Reshaping a helical minibinder against ARR22, one mutant at a time

The surface this binder covers has a helix on one side and, on the other, a loop that runs into the start of another helix. It mixes greasy side chains with acidic ones and exposed stretches of backbone. It belongs to the two-component response regulator ARR22 from Phaseoleae, and the sequence used here may be just one domain of that protein.

The target: MEGQSSNKRKAIAEPEWDYEFSALVVEEDADVRMAHKEILTLVGARTCDTVGNGQEAVNLHLNGKTFDLILMDFDMPGGDGFVTTNKLRSMGVHSLILSVSGPCSQDTVQRFLKEIPIDGHYIKPLTVQMLQEALQKLNLKP

The starting minibinder, 71 residues long: QLSRRLRIYIRLLFRQFLRYEDRIQKRKRDGDDDDDRSYEELEEKLVAYLQFVIKELELVLRLRRRRRRRQ

Backbone model:
């Protein structure tokens, strides 16, 4: 079985849960923000910073902070999540960005994926299952 | 003992269940439904959501146990 040796041998130095990736939650609702921090921590975020709006997210990056994953709320007023995503990309931020929203049509989701430089979109409530699938698909830590 | 953040997460998960239950109660109140498939479809979604939440909570508890082994 040829393929198995390539992935097993590289995994002998198993990382600790807390050192898999760094995360940022951008979310205005305090309860949703804390819930998202909790489930990111459960799936292996080594650090998880939270901010309440897009400007704070930009400010973190201007101060030199970097993140492997950004969880971007698209329910924030005035399209703040869309604007912030575009701003971060224009600044050279290459983090994986997963957007989340309340229920919306598949047509709307496809428009987000086409027009906004995100790596995926999920409908709230965001779950551990969704995050594990996203991390595996995006190859963010073994 | 559940942490505050975990309790908030669990509450958000069950918020969708309450929405399904409310829709079912509204359709029952309208009683004389000519489309029994509409009721069955909502009840099937409710059951599927409960199964999903059960699976999710099992996963959450497993991951919490893994983290606590280091403390």

Nothing here is measured in a lab: every structure is a computer prediction, and so is every outcome.

The binder lays two helices on the target. From the first, I8, Y9, L12 and L13 reach the target's D31, V32, A35, I39, P125 and T127. From the second, F52, E56 and L59 gather around the target's T127 to Q132, while V60, L63 and R67 meet its L42. Each mutant is made from the running best and compared with it, beginning with this starting design.

How does the E56→N mutant stack up against the running best on predicted binding? Far behind it. The binder's E56, on the second helix, lies against the target's T127 and V128 and hydrogen bonds to the backbone of V128 and Q129, as well as to the Q129 side chain. With asparagine, the model cannot place the binder reliably. Backbone NH groups at the start of a helix make a natural home for a carboxylate, and asparagine, shorter and uncharged, is probably a poor stand-in.

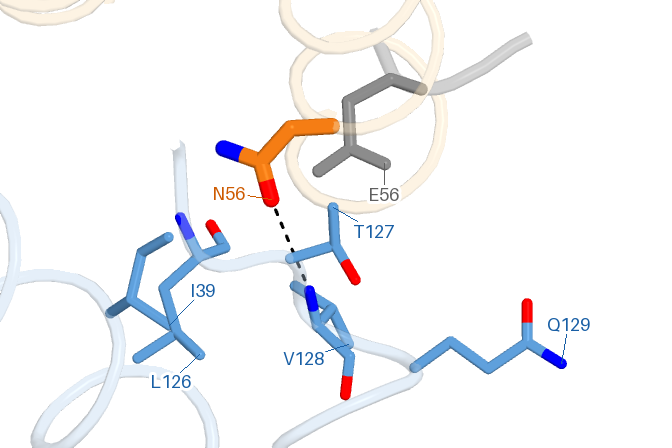
E56→N near the target's T127, V128 and Q129, with the old side chain in gray, the new one in orange and target residues in blue. Only one of the repeated predictions is pictured each time, with dashes for its possible hydrogen bonds; the discussion ignores those that don't recur across predictions.

Does predicted binding rise after L59→E? No, it falls steeply. The binder's L59, one turn along from E56, rests against the target's V128, Q129 and Q132. The mutant has no dependable placement on the target. A likely reason is that leucine covers the nonpolar V128, whereas glutamate brings a charge that would rather stay in water.

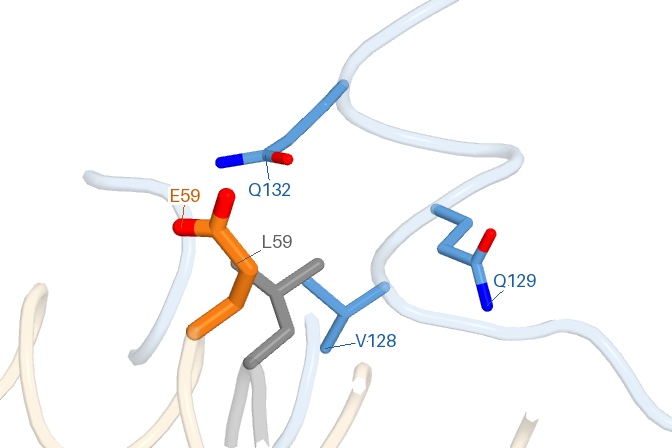
L59→E laid onto the earlier design's pose, beside the target's V128, Q129 and Q132.

In the model, does Y49→W with L63→M tighten or loosen the complex? It loosens it greatly. Both positions are on the binder's second helix, where Y49 only grazes the target's P125 and L63 leans on its L42. Afterwards the binder's position is too uncertain to read contacts from. The bulkier ring or the more flexible methionine could be responsible, and this pair cannot tell us which.

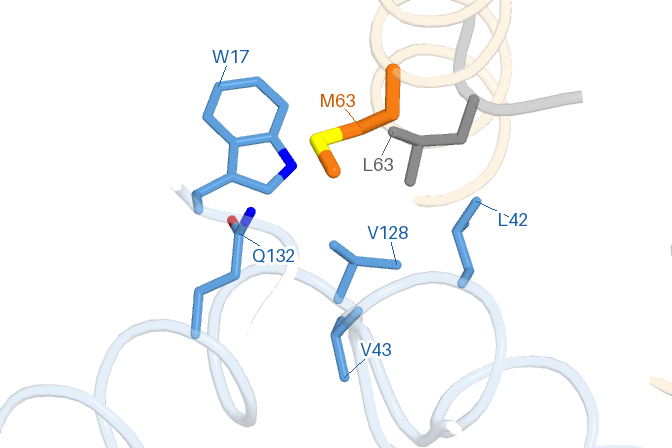
L63→M, with the target's L42, V43 and V128 among the residues around it.

What's the verdict on Y20→R? Unfavourable, with much weaker predicted binding. Y20 sits on the binder's first helix and has no lasting contact with the target, yet the arginine mutant fails to settle into a trustworthy complex. The contacts don't explain this result.

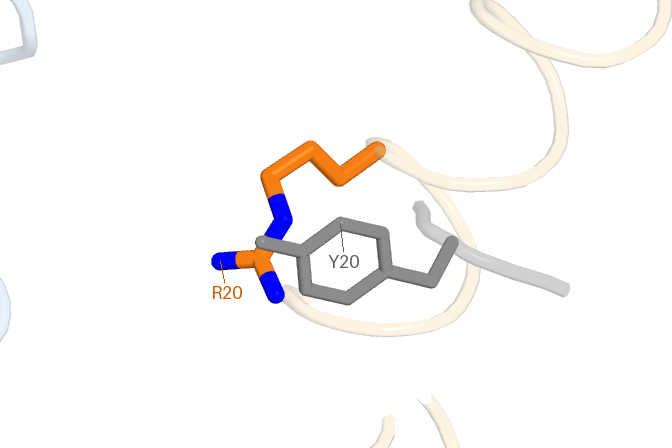
Y20→R laid onto the earlier design's pose, with no target residue near enough to draw.

What does E56→L do to the predicted strength of the complex? It weakens it severely. Leucine could in principle lie against the target's T127 and V128 as the binder's glutamate does, but its side chain cannot accept hydrogen bonds from the backbone there. The model finds no convincing way to dock this mutant, which suggests that nonpolar contact alone is not enough at this spot.

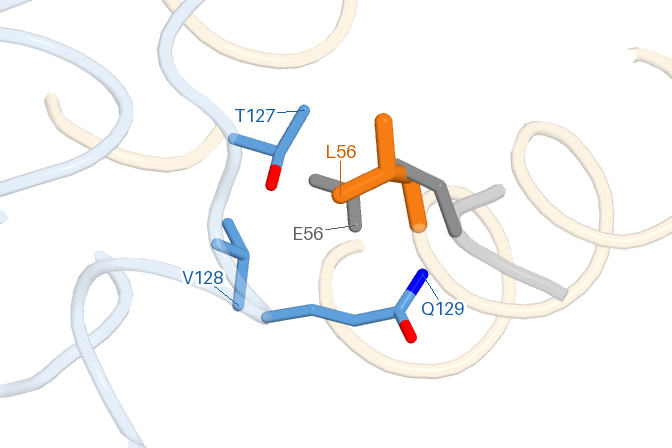
E56→L laid onto the earlier design's pose, next to the target's T127, V128 and Q129.

Does the mutant carrying L59→V and L63→M lose predicted affinity? Yes, a great deal. These binder leucines cover the target's V128, Q129 and Q132 in the first case and L42 in the second, and without them no clear binding arrangement emerges. Valine has less reach than leucine and is less comfortable in a helix. But L63→M is also in the earlier pair that fared badly, so neither mutation can be singled out.

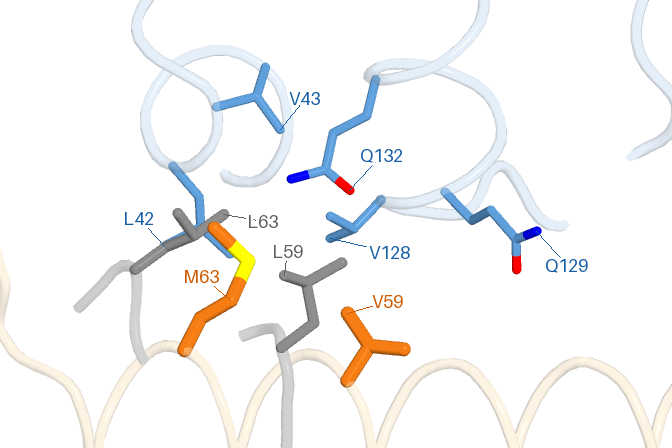
L59→V and L63→M facing the target's L42, V43, V128, Q129 and Q132.

How does the mutant with L12→Y and R23→W compare with the running best on predicted binding? It is far ahead. On the binder's first helix, L12 touches only the target's V32. Tyrosine keeps that contact, extends to A35, H36 and P125, and hydrogen bonds to H36 and the backbone of L126, bridging the target's helix and loop. Further along, R23 has no regular partner, while tryptophan lies against the target's P103 and C104, a plausible resting place for a broad ring.

The binder also shifts. Its Y9 gains a hydrogen bond to the target's L126 backbone, and its R15 forms salt bridges with D29 and D31. Meanwhile its R5, Y9 and K55 let go of the target's M34, T127 and Q129, respectively. Both new rings look useful, though the gain cannot be divided between them. This mutant becomes the running best, and both mutations carry forward.

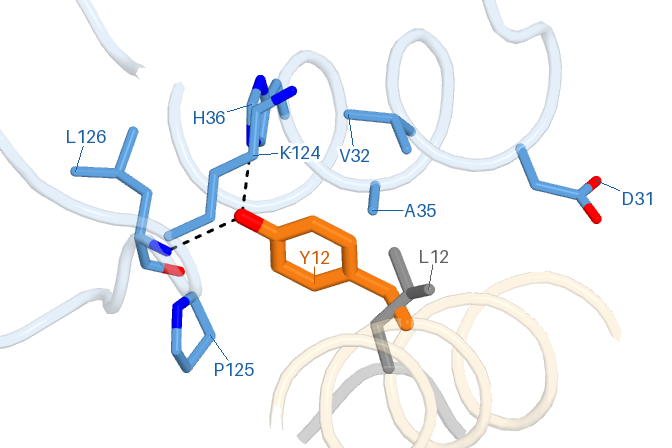
L12→Y among the target's V32, A35, H36, P125 and L126.

Does predicted binding go up with R15→M and Q16→M? No, it falls. On the binder's first helix, M15 merely brushes the target's D31 and V32, giving up the arginine's salt bridges to D29 and D31. M16 sits against the target's K124 and P125 just as glutamine does. The binder's R19 swings over to D29, leaving D75 and P103. Removing a positive charge beside an acidic patch is the most visible cost, although the second mutation may contribute.

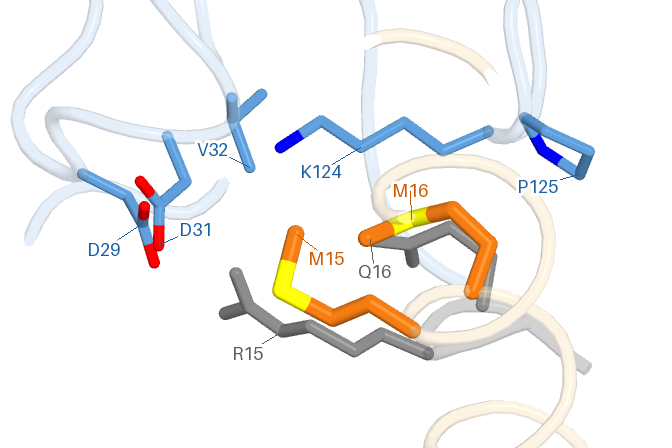
R15→M and Q16→M alongside the target's D29, D31, V32, K124 and P125.

Does L59→E tighten or loosen the modelled complex, now that Y12 and W23 are in place? It loosens it. This time the binder still docks, so the local effect is visible: its L59 lies on the target's V128 and Q129, while glutamate holds on to neither. The binder's L63 picks up contact with V128, apparently without making up the difference. Both tests of this mutation suggest that the patch prefers a nonpolar partner.

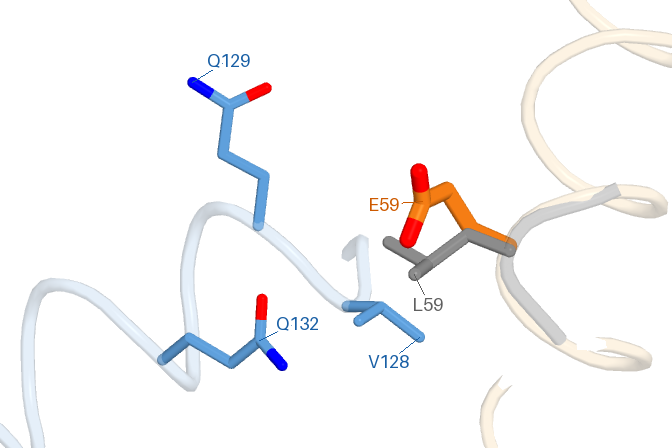
L59→E opposite the target's V128, Q129 and Q132.

What's the verdict on Y9→E together with E56→N? Strongly unfavourable for predicted binding. In the running best, the binder's Y9 rests on the target's I39 and hydrogen bonds to the L126 backbone, while its E56 bonds to the V128 backbone. The double mutant cannot be positioned with any certainty. It disturbs a backbone contact on each binder helix, but E56→N is damaging by itself in the starting design, so the share due to Y9→E is unknown.

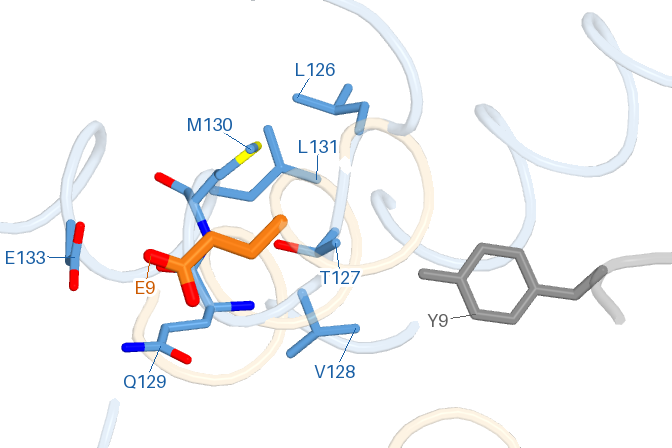
Y9→E laid onto the earlier design's pose, with target residues including L126, T127, V128 and Q129.

What does E56→M do to the strength of the modelled complex? It weakens it sharply. Methionine is about as long as glutamate, yet it keeps neither the contacts with the target's T127 and V128 nor the backbone hydrogen bond. The binder slides, its Y9 losing the bond to the target's L126 and its L13 leaving P125. Length alone is evidently insufficient, and the carboxylate seems to help hold the whole binder in register.

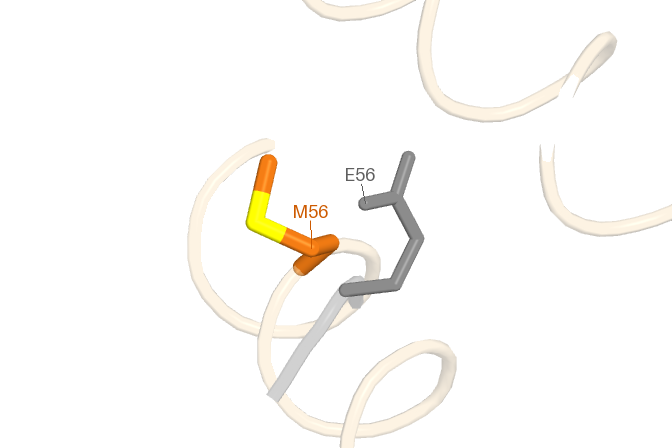
E56→M with the old binder laid onto the new pose and no target residue within drawing range.

Does the R66→E mutant lose predicted affinity for the target? No, it gains affinity. R66, near the end of the binder's second helix, only skims the target's P15, and glutamate makes no persistent contact at all. Elsewhere, the binder's R64 gains a salt bridge with the target's E38, and its F52 leaves P125. The new side chain's own contacts don't explain the gain, though an acid amid a run of arginines may steady the helix. R66→E joins Y12 and W23 in the new running best.

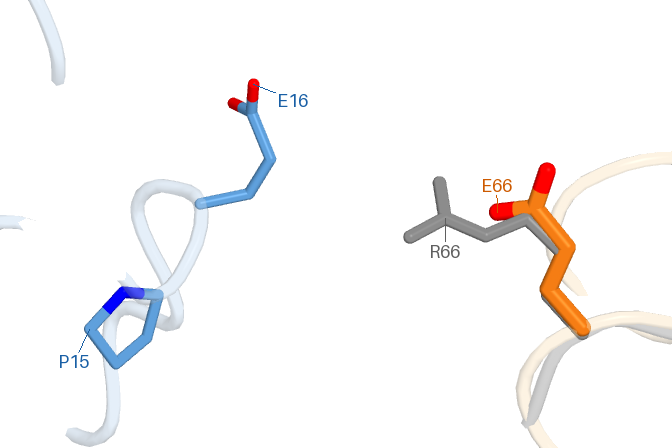
R66→E near the target's P15 and E16.

Where does the mutant with Q16→M and R64→D stand against the running best on predicted binding? Behind it. The binder's M16 again preserves the contacts with the target's K124 and P125. Its R64, however, pairs with the target's E38 and lies along L42, whereas the short aspartate loses the salt bridge and hardly reaches L42. Putting an acid near E38 is a plausible cause, but Q16→M clouds the attribution.

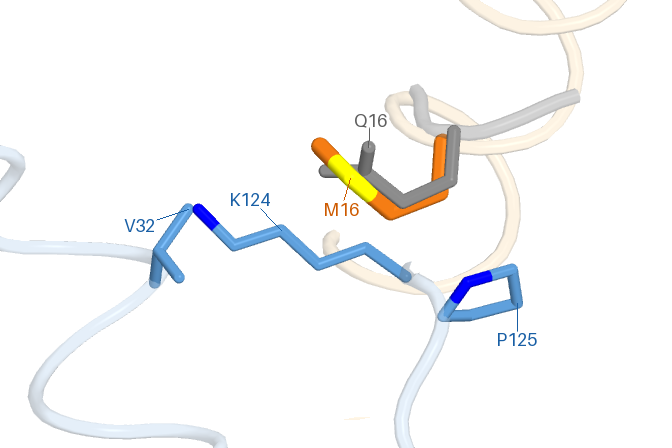
Q16→M beside the target's V32, K124 and P125.

Does predicted binding rise when E56→L is made in this running best? No, it falls a long way. The binder's glutamate touches the target's T127 and hydrogen bonds to the V128 backbone, and leucine does neither. The binder moves, and its L59 comes away from V128 and Q129. As with methionine, a greasy replacement appears to cost the neighbouring contacts as well as the hydrogen bond.

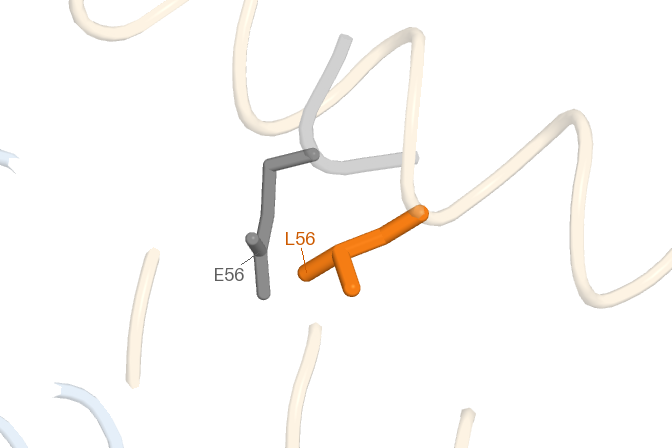
E56→L with the old binder laid onto the new pose, where no target residue is close enough to show.

In the model, do L6→A and E56→N together tighten or loosen the complex? They loosen it considerably. Position 6, early in the binder's first helix, has no stable target contact here as either leucine or alanine. N56 still touches the target's T127 but lacks the hydrogen bond to the V128 backbone, and the binder's L59 loses Q129. That missing bond fits every other replacement of E56, though L6→A may add to the damage.

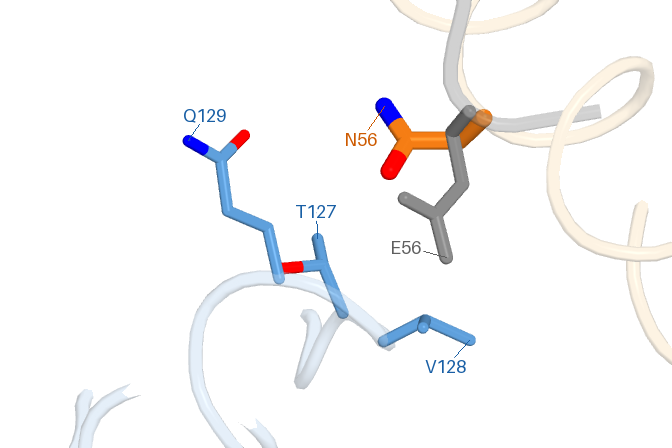
E56→N against the target's T127, V128 and Q129.

What's the verdict on L6→A paired with Q16→M? Unfavourable, with far weaker predicted binding. The binder's position 6 stays clear of the target, and its M16 keeps K124 and P125. The losses appear elsewhere, as the binder's I8, L59 and R64 part from the target's D31, Q129 and E38, respectively. Contacts at the mutated sites don't account for so large a drop. Every mutant containing either mutation falls behind, but neither is ever tested alone.

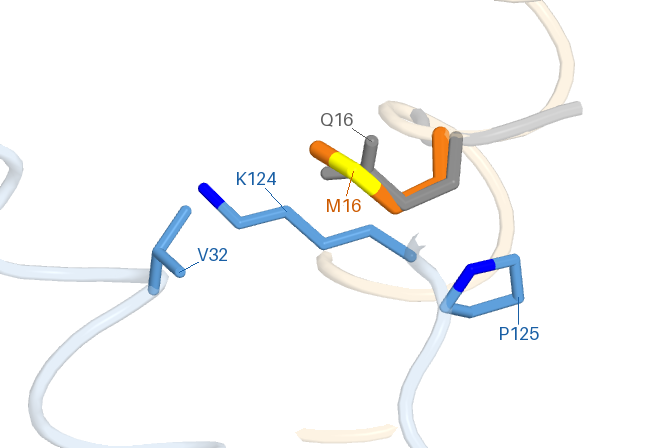
Q16→M, shown with the target's V32, K124 and P125.

What do Y12→F and R70→F do to the predicted strength of the complex? They weaken it drastically. Phenylalanine keeps the ring of the binder's Y12 but lacks the hydroxyl for its hydrogen bonds to the target's H36 and L126 backbone. At the binder's tail, the other phenylalanine cannot replace R70's salt bridge with the target's D18. The model no longer gives a credible placement, and either polar loss, or both, could be why.

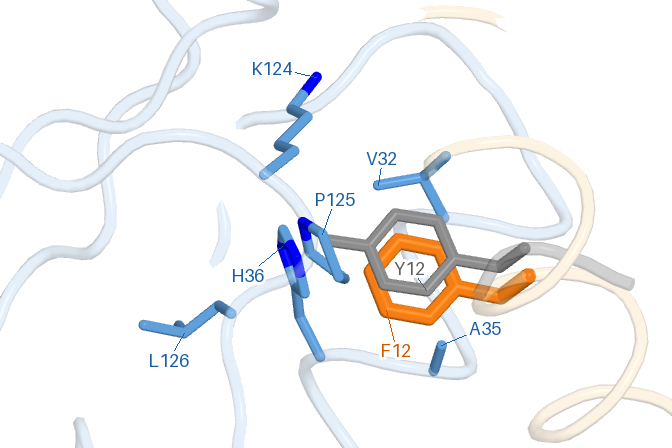
Y12→F surrounded by the target's V32, A35, H36, K124, P125 and L126.

The best design overall carries L12→Y, R23→W and R66→E. It is predicted to bind far better than the starting design, and the model is confident about its interface.

Its sequence: QLSRRLRIYIRYLFRQFLRYEDWIQKRKRDGDDDDDRSYEELEEKLVAYLQFVIKELELVLRLRRERRRRQ

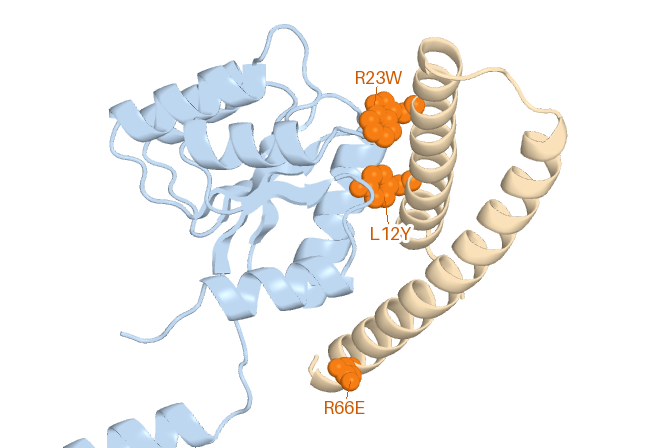
The final complex, with the target in pale blue, the binder in pale orange and the side chains changed from the start as orange spheres.

So what does this target want from a binder? Most clearly, the predictions favor glutamate at binder position 56, accepting a hydrogen bond from the target's V128 backbone. They also favor leucine at 59 to cover V128, backed by V60 and L63 on the target's L42. On the first helix, the favored design has tyrosines at 9 and 12 bonding to the target's L126 backbone, with Y12 also reaching H36, and tryptophan at 23 over P103 and C104. The evidence for these rings comes from paired mutations.

Around the edges, the predictions favor arginines facing the target's acids: in the final model, the binder's R11, R19, R64 and R70 pair with D31, D75, E38 and D18, respectively. At 66, which has no such partner, glutamate does better. They argue against asparagine or a greasy residue at 56, an acid at 59 and, more tentatively, stripping away the hydroxyl of Y12 or the salt-bridging arginines. They also advise caution with residues that seem idle, since replacing Y20 is costly in the starting design, where it has no lasting hold on the target.